# Reshaping a minibinder against a Chloroflexota acyl-CoA thioesterase

The target is an acyl-CoA thioesterase from Chloroflexota, a type of enzyme that hydrolyses thioesters of coenzyme A. The sequence used here may be a single domain of it. The site comprises an exposed β-strand, a neighbouring helix and the loops around them.

Target sequence: MRFAETDAMGVVHHSAYIVWFEAARVAWMEAIGLPYAEFAASGHHFSVTGLRGEYRAPARFGDVVRVTASLSQLRSRQVTFEYTVTHAETGQLLMTGATDHICVDLEGKMTRIPDVFVERIRSGIEKLAAGHP

The starting minibinder, 91 residues long: QNLILLALGPEFTRRNRRAVERLVAEFRRRLARRGYRIILARYEPDPDAPGDDGPYELIVVVRVPDAAAGREARREFYRLARERLRAAANQ

All structures and binding effects described here are computed, and none is measured.

In the starting model, the binder's N-terminal stretch runs along the target strand, with binder Gln1, Leu3 and Leu5 making main-chain hydrogen bonds to target Val67, Val65 and Gly62, respectively. From the binder's third helix, Arg71 pairs with target Glu89 and Arg74 reaches target Gly62. Each mutant is built on, and compared with, the best design so far, which we call the incumbent.

## 1. Ala67→Val and Arg74→Ala

Given Ala67→Val and Arg74→Ala in the binder's third helix, predicted binding stays about level. The valine keeps the alanine's contact with target Glu89 and also reaches Ala88. Truncating binder Arg74 removes its packing and its hydrogen bond to the backbone of target Gly62. A gain may be cancelling a loss, though this mutant cannot separate them. The starting design remains the incumbent.

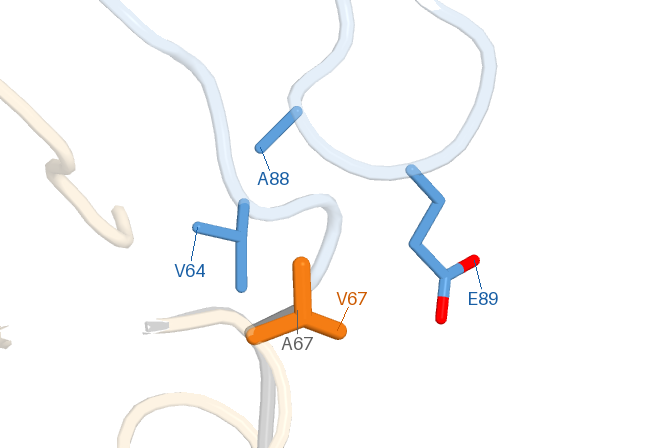
Ala67→Val beside target Val64, Ala88 and Glu89, with the old side chain in gray, the new one in orange and target residues in blue. The close-ups each come from a single predicted structure, whose polar contacts are dashed; the description keeps to bonds found in a majority of the models.

## 2. Val64→Tyr

Introduce Val64→Tyr and you get a decline in predicted binding. This binder loop residue only grazes the target's own Val64, and with tyrosine there the binder can no longer be placed reliably. The ring may be too bulky, but there are no trustworthy contacts to check that against. The valine stays.

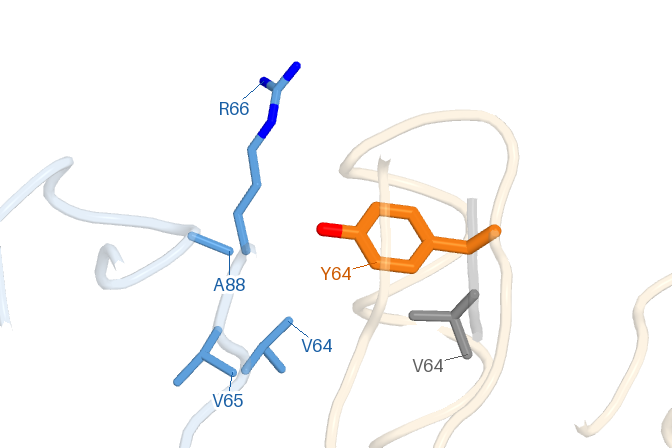
Binder Val64→Tyr with target Val64, Val65, Arg66 and Ala88.

## 3. Leu5→Phe, Arg71→Lys and Arg74→Pro

If Leu5→Phe, Arg71→Lys and Arg74→Pro go in together, the computed verdict is impairment. In the incumbent, binder Leu5 nestles among target Ala16, Trp20 and Phe61, while the arginines hold target Glu89 and Gly62. The mutant has no dependable binding geometry. Phenylalanine could crowd its niche, and proline both lacks arginine's hydrogen-bond donors and tends to break helices, but the blame cannot be assigned. None is kept.

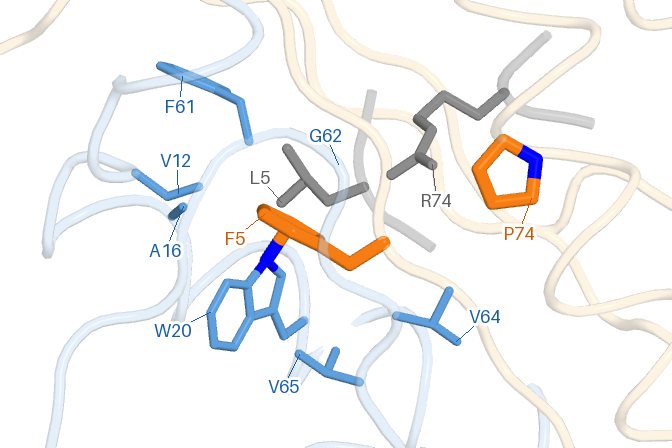
Leu5→Phe and Arg74→Pro among target residues including Ala16, Trp20, Phe61 and Gly62.

## 4. Tyr78→His

What Tyr78→His does, basically, is leave predicted binding as it was. The tyrosine, on the binder's third helix, rests against target Asp7, and histidine hydrogen-bonds to that residue instead. Such a bond has to compete with water, which may be why it is worth no more than the packing it replaces. The incumbent stands.

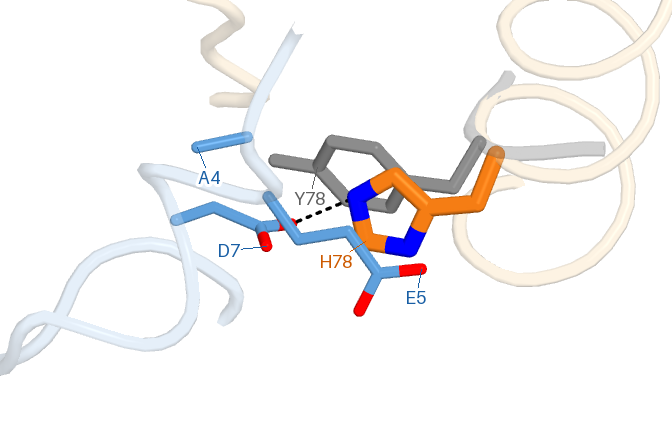
Tyr78→His near target Ala4, Glu5 and Asp7.

## 5. Phe12→Asp and Glu57→Arg

The mutant carrying Phe12→Asp and Glu57→Arg is predicted to be affinity-enhancing. In the binder's first helix, Phe12 has no persistent partner, whereas the aspartate touches target Phe3. On the third strand, Glu57 brushes target Phe61 and the arginine brushes Ser15 instead.

These modest contacts do not really explain the gain, and neither substitution can take the credit alone. Both pass into the new incumbent.

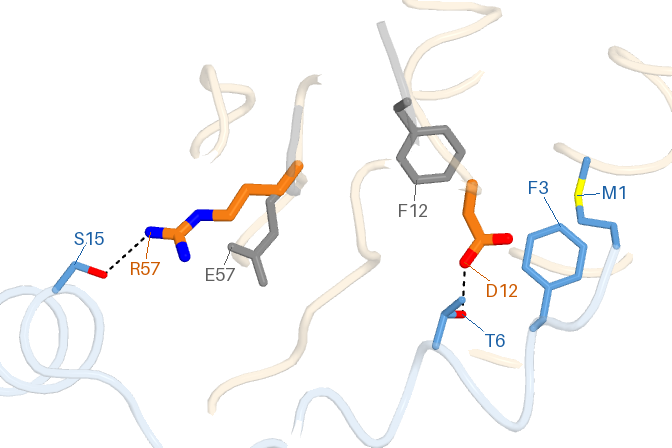
Phe12→Asp and Glu57→Arg, with the old binder laid onto the new pose, near target Met1, Phe3, Thr6 and Ser15.

## 6. Ala67→Val

Given Ala67→Val on its own, modelled binding rises. As before, the branched side chain spans target Ala88 and Glu89, where alanine meets only Glu89, so it probably fills a little spare room against that loop. This suggests that losing binder Arg74 offsets the benefit in the first mutant, although the background has also changed. The valine is carried forward.

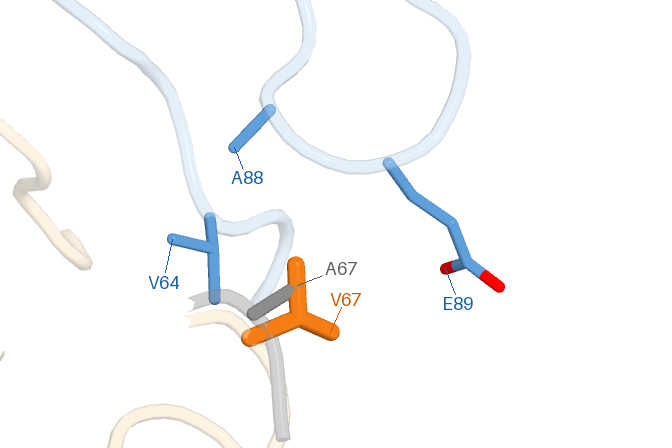
Ala67→Val with target Val64, Ala88 and Glu89.

## 7. Leu5→Asn

Introduce Leu5→Asn in the binder's first strand and you get an improvement in predicted binding. The leucine here lies against target Val19, Trp20 and Phe61. Asparagine keeps both aromatic neighbours and the main-chain bond to target Gly62, trades Val19 for Val12, and adds a hydrogen bond to Trp20. A niche that looks simply greasy thus offers a polar partner, which a compact amide seems well shaped to use.

The interface also resettles. Binder Asn2, Leu3 and Ile4 gain contacts with target Val64, Trp20 and Asp63, respectively. Binder Glu11 and Arg37 lose their salt bridges to target Arg2 and Glu30, and binder Ile39 leaves target Ala23. A closer fit along the strand may therefore be part of the gain. This mutant becomes the incumbent.

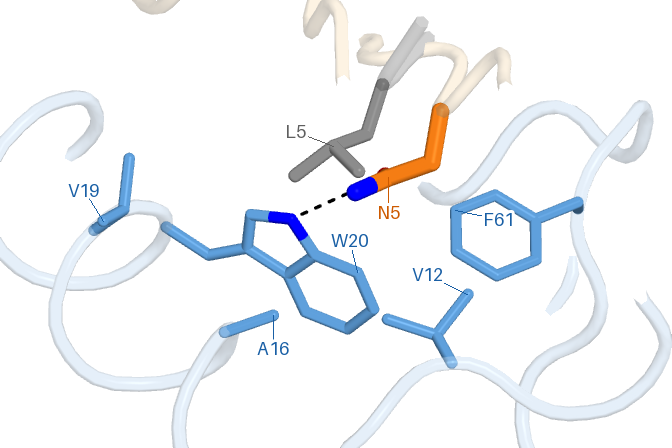
Leu5→Asn among target Val12, Ala16, Val19, Trp20 and Phe61.

## 8. Ile4→Glu and Tyr78→Trp

If Ile4→Glu and Tyr78→Trp are introduced, the predicted verdict is severe impairment. Binder Ile4 covers target Gly62, Asp63 and Val64, while binder Tyr78 by now only skims target Ala4. The mutant yields no convincing complex. Glutamate would put a negative charge on a partly nonpolar patch beside an aspartate, which is a plausible cause, but the larger tryptophan cannot be cleared. Both are discarded.

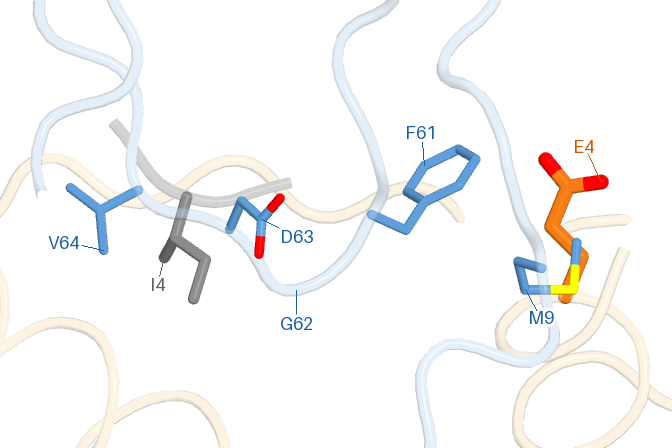
Ile4→Glu, with the mutant laid onto the earlier design's pose, near target Met9, Phe61, Gly62, Asp63 and Val64.

## 9. Leu40→His

Leu40→His essentially leaves computed binding where it was. Either side chain reaches from the binder's second strand to target Val19, so this contact does not appear to need a strictly aliphatic residue. The incumbent is unchanged.

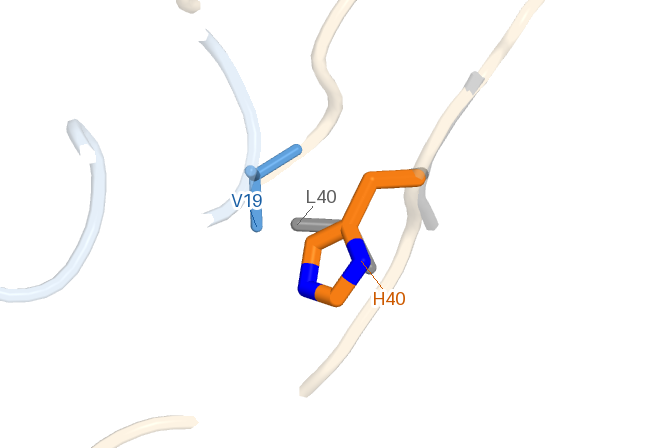
Leu40→His next to target Val19.

## 10. Ile4→Leu, Leu40→His and Ile59→Val

The combination of Ile4→Leu, Leu40→His and Ile59→Val comes out as affinity-enhancing in the prediction. Binder Leu4 stays on target Gly62 and Val64 but releases Asp63. Binder His40 still meets target Val19, and Val59, on the third strand, still meets target Phe61. Elsewhere, binder Asn5 gains a main-chain hydrogen bond to target Asp63, while binder Leu3 and Pro47 pick up target Ala23 and His13.

Moving the branch point at position 4 may let the strands pair more fully, but no mutant isolates that effect. We know only that the histidine does little by itself. All three substitutions join the incumbent.

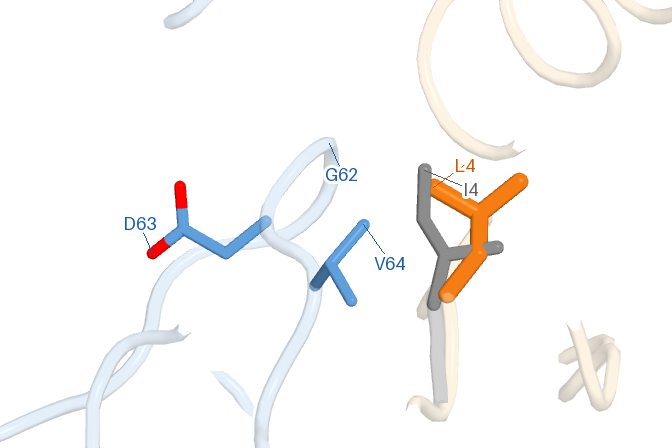
Ile4→Leu alongside target Gly62, Asp63 and Val64.

## 11. Leu6→Gln and Pro47→Asp

Given Leu6→Gln and Pro47→Asp, predicted binding drops sharply. Binder Leu6 has only a glancing contact with target Phe61, and binder Pro47 leans on target His13 from a loop. The mutant's position on the target is uncertain. The leucine may support the binder's own fold behind the first strand, and the proline may stiffen its loop, so either loss could matter. Neither substitution is retained.

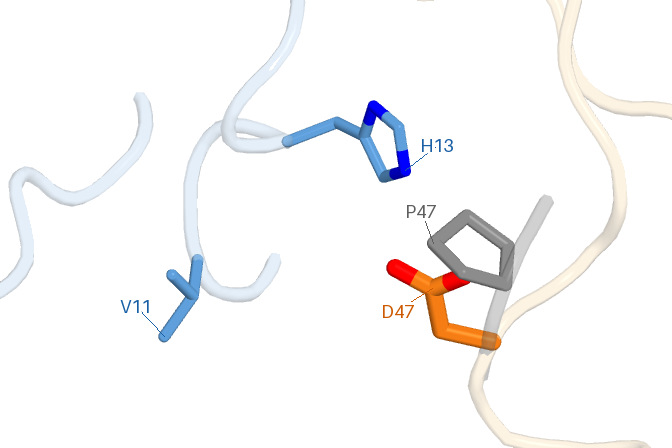
Pro47→Asp, with the mutant laid onto the earlier design's pose, near target Val11 and His13.

## 12. Arg71→Lys

Introduce Arg71→Lys and you get no real shift in modelled binding. Lysine preserves the salt bridge to target Glu89, suggesting that a positive charge on a long side chain is sufficient here. The incumbent keeps its arginine.

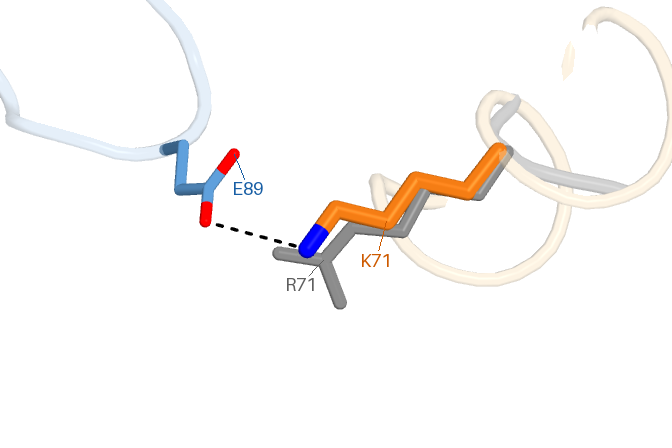
Arg71→Lys opposite target Glu89.

## 13. Asn5→Lys and Glu11→Asp

With Asn5→Lys and Glu11→Asp, the computed verdict is a large impairment. Lysine keeps the main-chain bonds to target Gly62 and Asp63 and lies against Trp20 and Phe61, but it loses the Val12 contact and the hydrogen bond to Trp20. Target Ala23 also exchanges binder Leu3 for Gln1.

Neither acid at binder position 11 engages the target consistently, so suspicion falls on the lysine, without proof. It replaces a well-placed amide with a charge in largely nonpolar surroundings. The mutant is set aside.

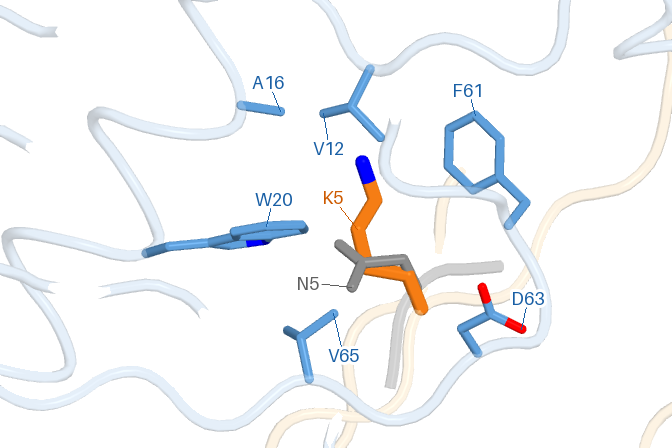
Asn5→Lys among target residues including Val12, Trp20, Phe61 and Asp63.

## 14. Leu6→Arg

What Leu6→Arg does is greatly reduce predicted binding. The leucine hardly reaches target Phe61, yet replacing it leaves no well-defined complex, so lost interface contacts are a poor explanation. Together with the earlier mutant containing glutamine here, this suggests that a hydrophobic residue helps hold the binder's first strand in place. The leucine stays.

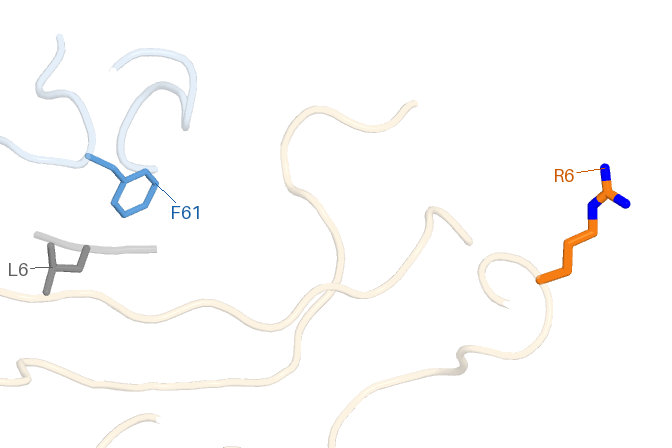
Leu6→Arg, with the mutant laid onto the earlier design's pose, near target Phe61.

## 15. Leu3→Met, Pro10→Gln and Arg71→Lys

The mutant with Leu3→Met, Pro10→Gln and Arg71→Lys is predicted to be affinity-lowering. Methionine retains the contacts with target Trp20, Ala23 and Val65 and extends to target Val67, but binder Asn2 loses a hydrogen bond to target Arg66. Binder position 10 has no stable target contact either way, and the lysine still pairs with target Glu89.

Since the lysine is neutral alone, the likelier causes are a disturbed strand or the loss of proline from the binder's first helix. The incumbent holds.

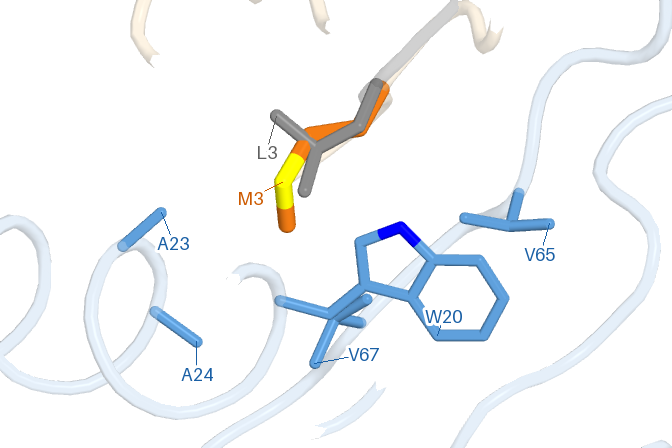
Leu3→Met with target Trp20, Ala23, Ala24, Val65 and Val67.

## 16. Gln1→Phe

Given Gln1→Phe at the binder's N-terminus, expected binding drops. Phenylalanine keeps the contact with target Ala27 and the main-chain bond to target Val67. It also reaches target Ala23, which binder Leu3 then gives up. The ring seems to displace a neighbour from useful packing, and it is not carried forward.

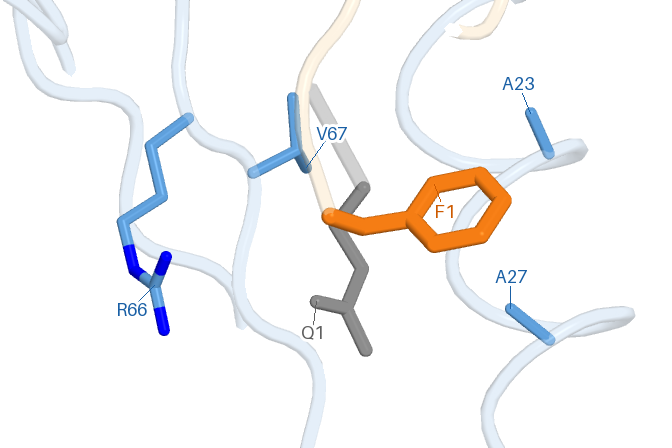
Gln1→Phe near target Ala23, Ala27, Arg66 and Val67.

## 17. Arg57→Phe

Introduce Arg57→Phe and you get no appreciable shift in predicted binding. In the incumbent, the arginine lies against target Phe61. Phenylalanine meets target Phe3 instead, and binder Leu8 gains a contact with target Ala4. This looks like an even exchange and suggests that positive charge is not essential here. The arginine remains.

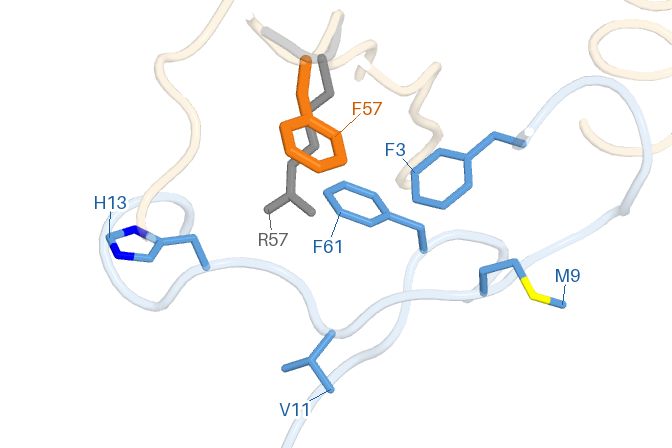
Arg57→Phe with target Phe3, Met9, Val11, His13 and Phe61.

## The resulting design and what the target favors

The best design overall is mutant 10, which is predicted to bind far better than the start. It carries Ile4→Leu, Leu5→Asn, Phe12→Asp, Leu40→His, Glu57→Arg, Ile59→Val and Ala67→Val.

Its sequence: QNLLNLALGPEDTRRNRRAVERLVAEFRRRLARRGYRIIHARYEPDPDAPGDDGPYRLVVVVRVPDVAAGREARREFYRLARERLRAAANQ

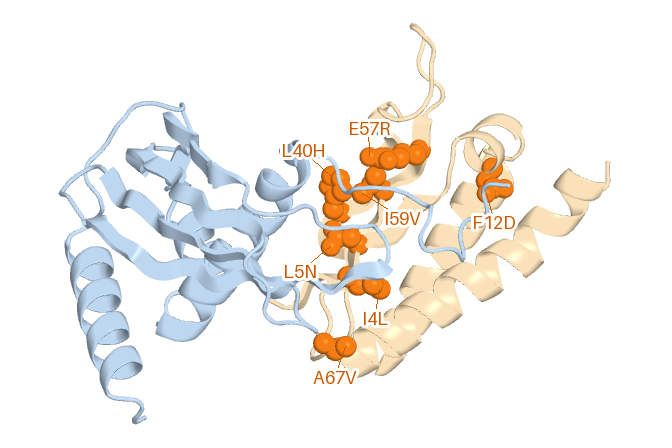
The whole final complex, with the target in pale blue, the binder in pale orange and side chains that differ from the start as orange spheres.

The predictions favor a binder whose first five residues pair with the target strand from Gly62 to Val67. Along that stretch they favor glutamine at position 1, asparagine at 2 to reach target Arg66, leucine at 3 against target Trp20 and Ala23, and an aliphatic residue at 4 over target Gly62 and Val64. At position 5 they prefer a small neutral amide that can hydrogen-bond to target Trp20.

On the binder's third helix, the models favor valine at 67 against target Ala88 and Glu89, either arginine or lysine at 71, and probably arginine at 74 for the backbone of target Gly62. Binder Ala7 and Val59 supply small nonpolar surfaces for target Phe61, and binder Pro47 meets target His13. Binder positions 40, 57 and 78 each tolerate some variation.

The predictions argue against aromatic bulk at binder positions 1 and 64, and against giving up the hydrophobic residue at 6. With less certainty, because these changes come with others, they also disfavor methionine at 3, an acid at 4 or 47, lysine or phenylalanine at 5, and proline at 74.